Client: The target is a DsrE family protein from an Archaeoglobi archaeon: MKMNNSILLCLTVGPYGHEDAFAAIALGNAILARDMEISIVLRDDGVYVAHRDQDPSKIGVPNNLDVLRDFMELGGKVYVSESDMRERGLKKEDLVDGVELISSYLELIESHDVILTF

The starting nanobody, numbered sequentially, is: QVQLVESGGGVVQTGDSLMLSCTVSGHVSDDNIMGWFRQTPRKQREFVAAIVISMKLEIYGNSVKGRFTVSRDNAKNMVYLRMNSLKPEDTAVYFCAVDLGTDILSFLDFEPDYWGQGTQVTVSS

Consultant: All structures and binding changes here are computed predictions, not measurements.

Client: The first step is V52I+L57A+E58T in the binder's CDR2. V52 has no steady contact, L57 rests against target L116 and F118, and E58 forms a backbone hydrogen bond with target T117. What happens?

Consultant: A predicted gain makes this the running best. A57 keeps only F118, and T58 keeps the bond, which needs no particular side chain. Binder F47 gains target V114, while binder K56 loosens from target D20. No single substitution can take the credit.

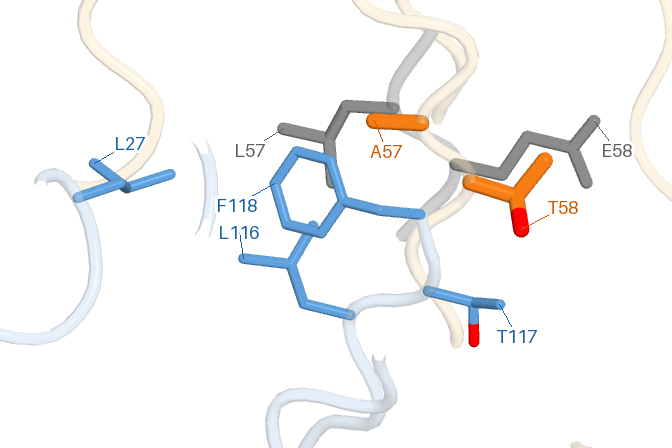
L57A+E58T near target L116, T117 and F118, with old side chains gray, new ones orange and target residues blue. These views use one predicted model apiece and draw its polar contacts as dashes; the text counts only contacts that most of the models share.

Client: And A57V+T58K+L105N? A57 touches target F118, T58 bonds to target T117, and L105 in CDR3 meets target I31 and R34.

Consultant: It ranks far worse, with no reliable pose. Polar asparagine may suit leucine's greasy contact poorly, though its effect isn't isolated.

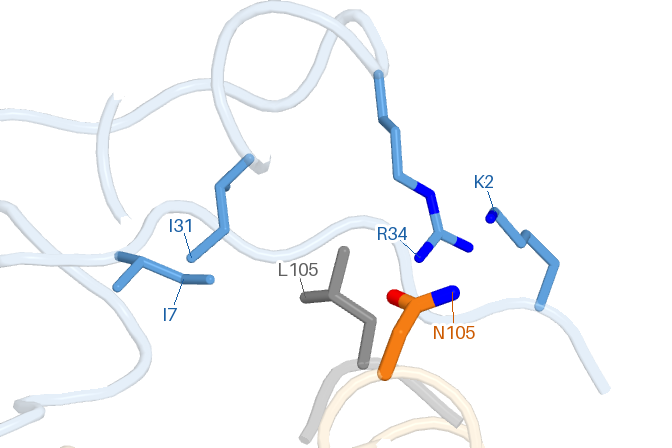
L105N laid onto the earlier pose, near target I31 and R34.

Client: What about K56W+D103N? K56 grazes target D20, T117 and F118, and D103 forms a salt bridge with target R34.

Consultant: The predicted loss is large, and the binder's placement is uncertain. Both substitutions remove a charge near an opposite target charge, which may explain it.

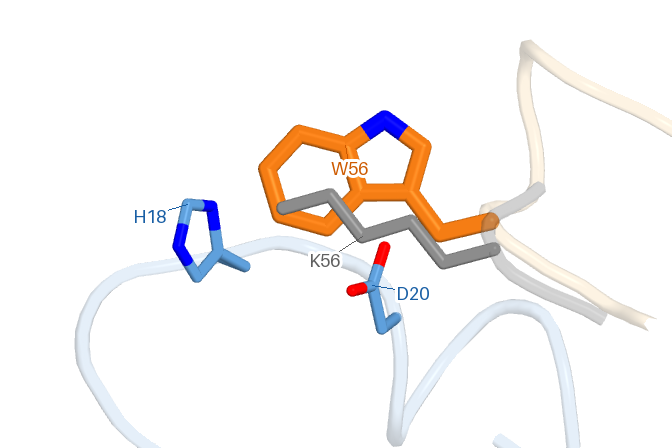
K56W near target H18 and D20.

Client: L100R+T102G changes two CDR3 residues without steady target contacts.

Consultant: It is predicted to bind much more weakly. Neither new residue engages the target. Binder M55 gains target A23 and L27, and binder K65 loses target I109, but these contacts don't explain the drop.

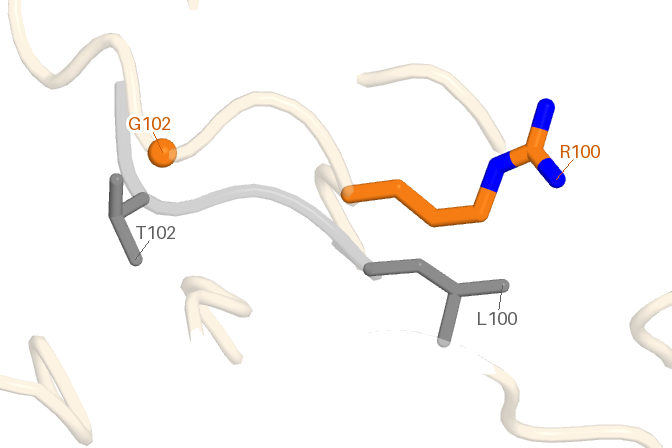
L100R+T102G, with no target residue close enough to draw.

Client: How does A57L+I59L fare? A57 lies against target F118, and I59 against target L116.

Consultant: It ranks far worse, and no convincing complex emerges. Isoleucine's branching near the backbone may suit this stretch alongside the target strand better than leucine's shape.

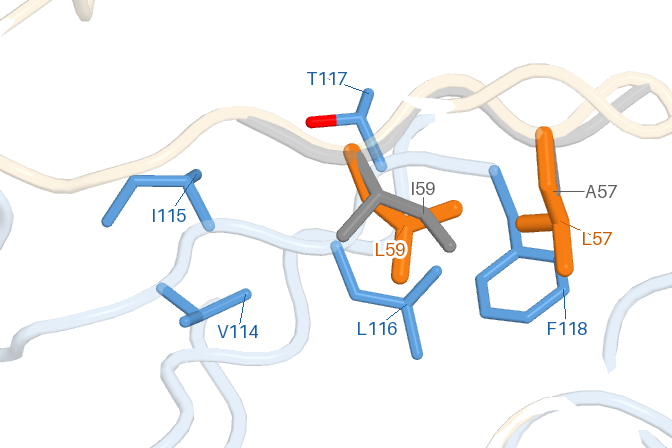
A57L+I59L laid onto the earlier pose, near target L116 and F118.

Client: Consider T58L+L108G+D109W. T58 bonds to target T117, L108 touches target M3 and V114, and D109 touches target K2 and bonds to M3's backbone.

Consultant: That brings a large predicted loss, without a dependable pose. Removing leucine's side chain and adding bulky tryptophan next door could disrupt CDR3's fit against the target's N-terminal tail.

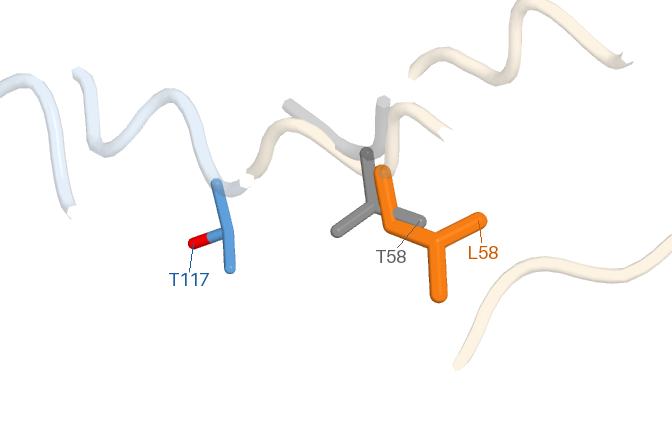
T58L laid onto the earlier pose, beside target T117.

Client: And T58A+L108F, where T58 holds target T117 and L108 meets target M3 and V114?

Consultant: Predicted binding is much weaker, and the arrangement is unresolved. Phenylalanine may be too bulky there, or alanine may support an extended backbone less well than threonine.

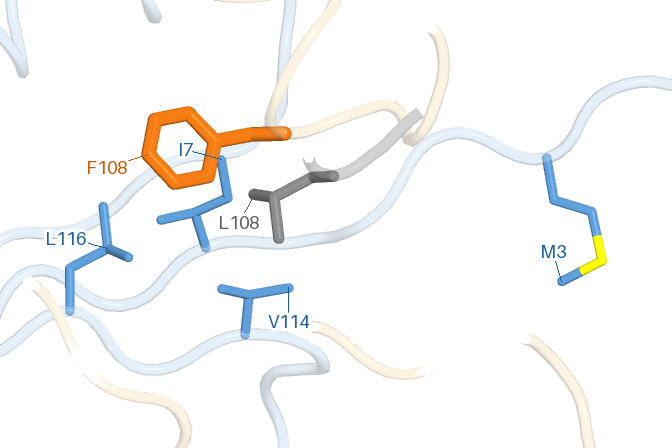
L108F near target M3, I7 and V114.

Client: What of K56L+A57S+F110H? K56 brushes target D20, T117 and F118, A57 touches F118, and F110 has no steady partner.

Consultant: It ranks far worse, with no trustworthy placement. Losing the positive charge near D20 or putting a hydroxyl against F118's ring could each contribute.

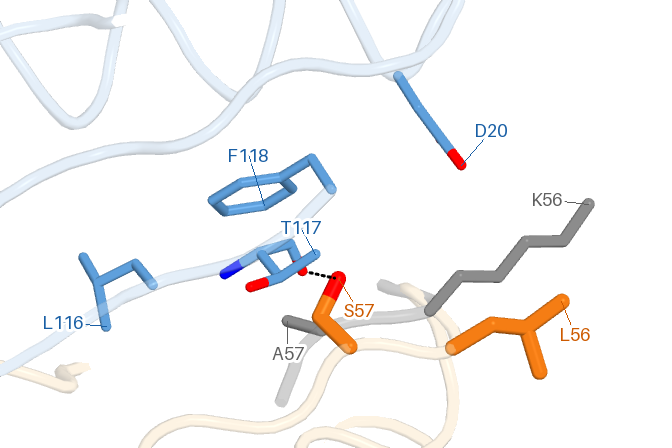
K56L+A57S near target D20 and F118.

Client: Next is M34L+A57L+E111R. Only A57 has a steady contact, with target F118; M34 is in CDR1 and E111 in CDR3.

Consultant: A large predicted loss follows, with no clear pose to explain it. Position 34 usually points into a nanobody's core, so altered internal packing is possible, as is harm from the charge reversal.

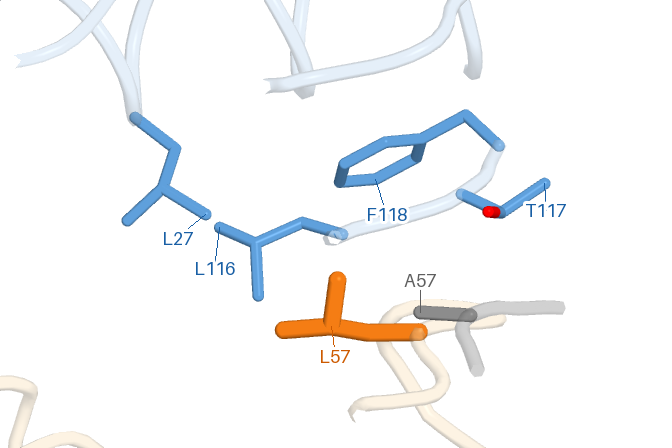
A57L near target L27, L116 and F118.

Client: How about D31S+A57L? D31 in CDR1 has no steady contact, and A57 sits against target F118.

Consultant: This is predicted to bind more tightly and becomes the running best. L57 reaches target L116, T117 and F118, although binder L105 loses target I31. Broader hydrophobic coverage may help, but so may D31S. Leucine at 57 is evidently tolerated, which suggests its companion substitutions drove the earlier losses.

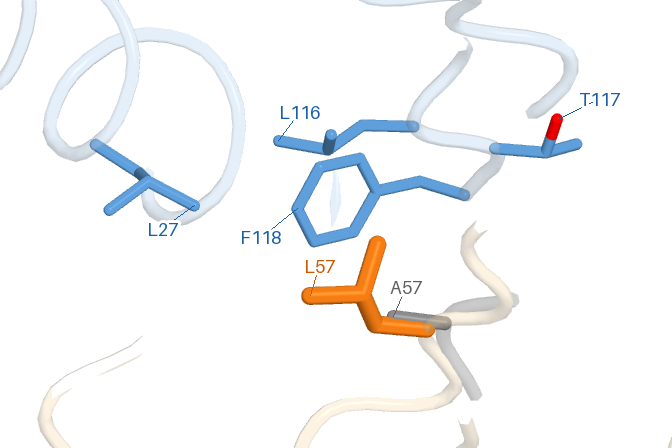
A57L beside target L116, T117 and F118.

Client: Then K56R+S106T+L108P? K56 now forms a salt bridge with target D20, S106 has no steady partner, and L108 touches target M3 and V114.

Consultant: It ranks far worse and cannot be placed reliably. Arginine keeps the charge but changes its geometry, while proline restricts the backbone and may distort CDR3.

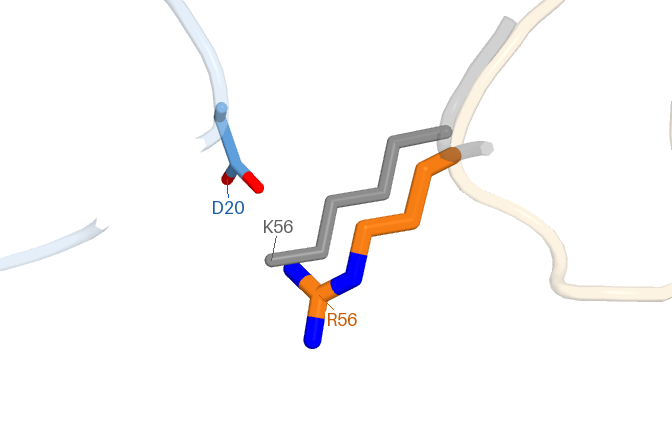
K56R laid onto the earlier pose, near target D20.

Client: What does L57K+T58D+I59V do? On the target strand, L57 covers L116 through F118, T58 bonds to T117, and I59 touches L116.

Consultant: The predicted loss is large, and the pose shifts. K57 touches F118 and bonds to T117's backbone, and V59 keeps L116, but D58 disengages. Binder Y60 loses its backbone bond to target I115, and binder K56 its salt bridge. Disrupted strand pairing probably outweighs new contacts such as binder Q44 with target M3.

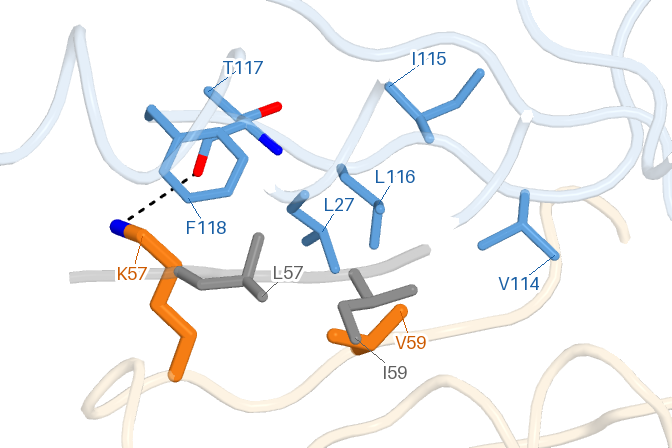
L57K+I59V near target L116, T117 and F118.

Client: And I33P+I53A+T58E? I33 in CDR1 and I53 in CDR2 lack steady contacts, while T58 pairs with target T117.

Consultant: It is predicted to bind far more weakly, with no settled pose. Glutamate at 58 makes the backbone bond in the starting design, so I suspect the other substitutions disturb the loops' support.

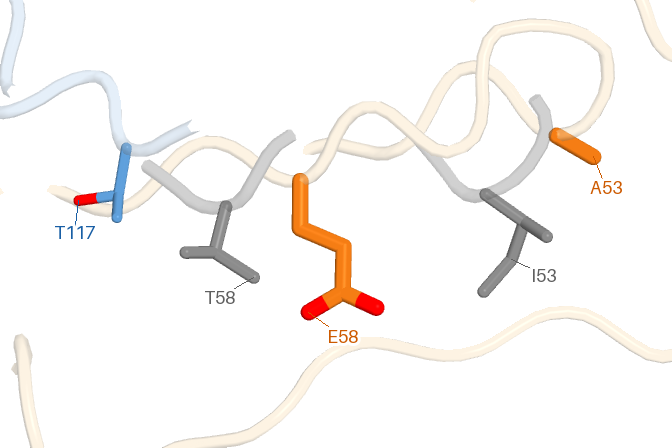
I53A+T58E near target T117.

Client: Take L57V+L105F+L108M. L57 covers target L116 through F118, L105 meets target M3 and R34, and L108 meets target M3 and V114.

Consultant: It ranks far worse, leaving the interface uncertain. All three remain hydrophobic, which suggests that shape matters too.

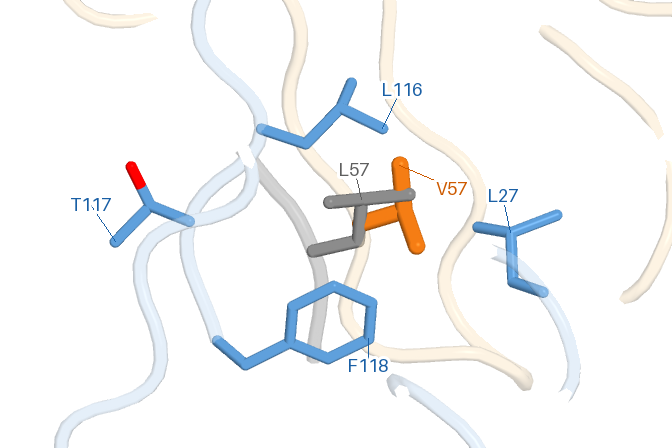
L57V near target L116 and F118.

Client: What about L57G+D103S+L105M? L57 covers that same strand, D103 pairs with target R34, and L105 touches target M3 and R34.

Consultant: Another large predicted loss. G57 only skims target T117 and F118, and S103 loses the salt bridge. M105 reaches target I31, R34 and M36, apparently too little to offset the lost packing and charge pair.

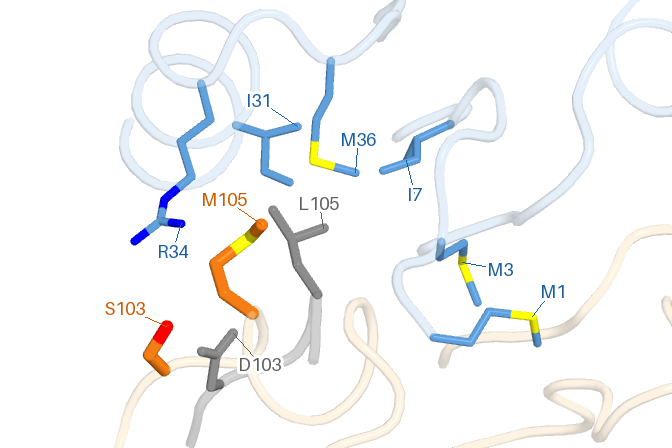
D103S+L105M near target I31, R34 and M36.

Client: And L57A+L108I+D109N? L57 covers target L116 through F118, L108 touches target M3 and V114, and D109 touches M3.

Consultant: It ranks better and becomes the running best. A57 keeps only F118, but I108 meets target N4 and I7, with a backbone hydrogen bond to N4. N109 touches target M3 and N4 and bonds to N4's backbone. Binder R45 and E46 engage target K2, and binder L105 regains target I31, while binder K65 loses its bond to target T117. A closer hold on the tail plausibly explains the gain, though no substitution is isolated.

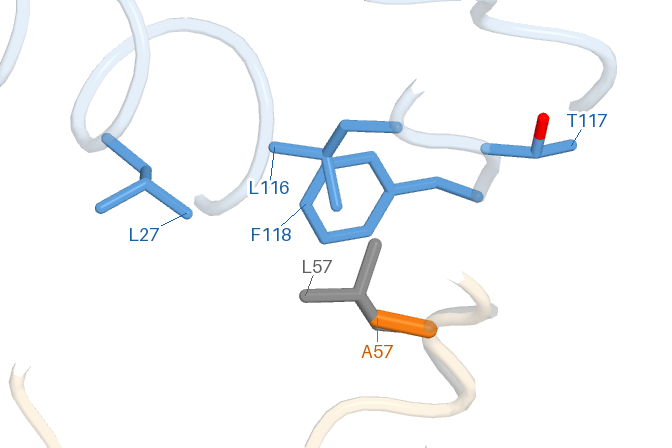
L57A near target L116, T117 and F118.

Client: Which design is best overall?

Consultant: That one, which ranks far better than the start and has a confidently predicted interface. It carries D31S+V52I+L57A+E58T+L108I+D109N: QVQLVESGGGVVQTGDSLMLSCTVSGHVSDSNIMGWFRQTPRKQREFVAAIIISMKATIYGNSVKGRFTVSRDNAKNMVYLRMNSLKPEDTAVYFCAVDLGTDILSFINFEPDYWGQGTQVTVSS

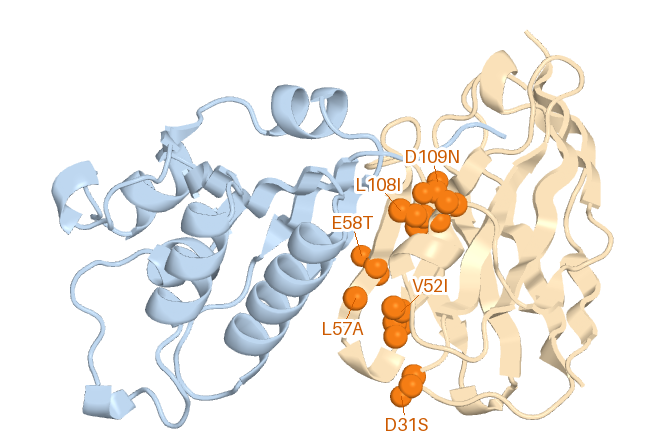
The final complex, with the target pale blue, the binder pale orange and side chains differing from the start as orange spheres.

Client: So what does this target want from a binder?

Consultant: The predictions favor backbone pairing along its C-terminal stretch, with binder T58, Y60 and N62 bonding to target T117, I115 and D113. Nonpolar side chains cover that strand: binder I59 on target L116, and binder M55 with alanine or leucine at 57 on target F118. Binder K56 and D103 supply opposite charges for target D20 and R34.

In CDR3, they favor leucine at 105 against target I31, R34 and M36, and isoleucine at 108 with neutral, polar asparagine at 109 along the target's tail, where binder F110 also settles.

They disfavor designs that remove those charges, put charged residues at both 57 and 58, or introduce glycine, proline or extra aromatic bulk into the loops. Every step combines substitutions, so these preferences remain inferences.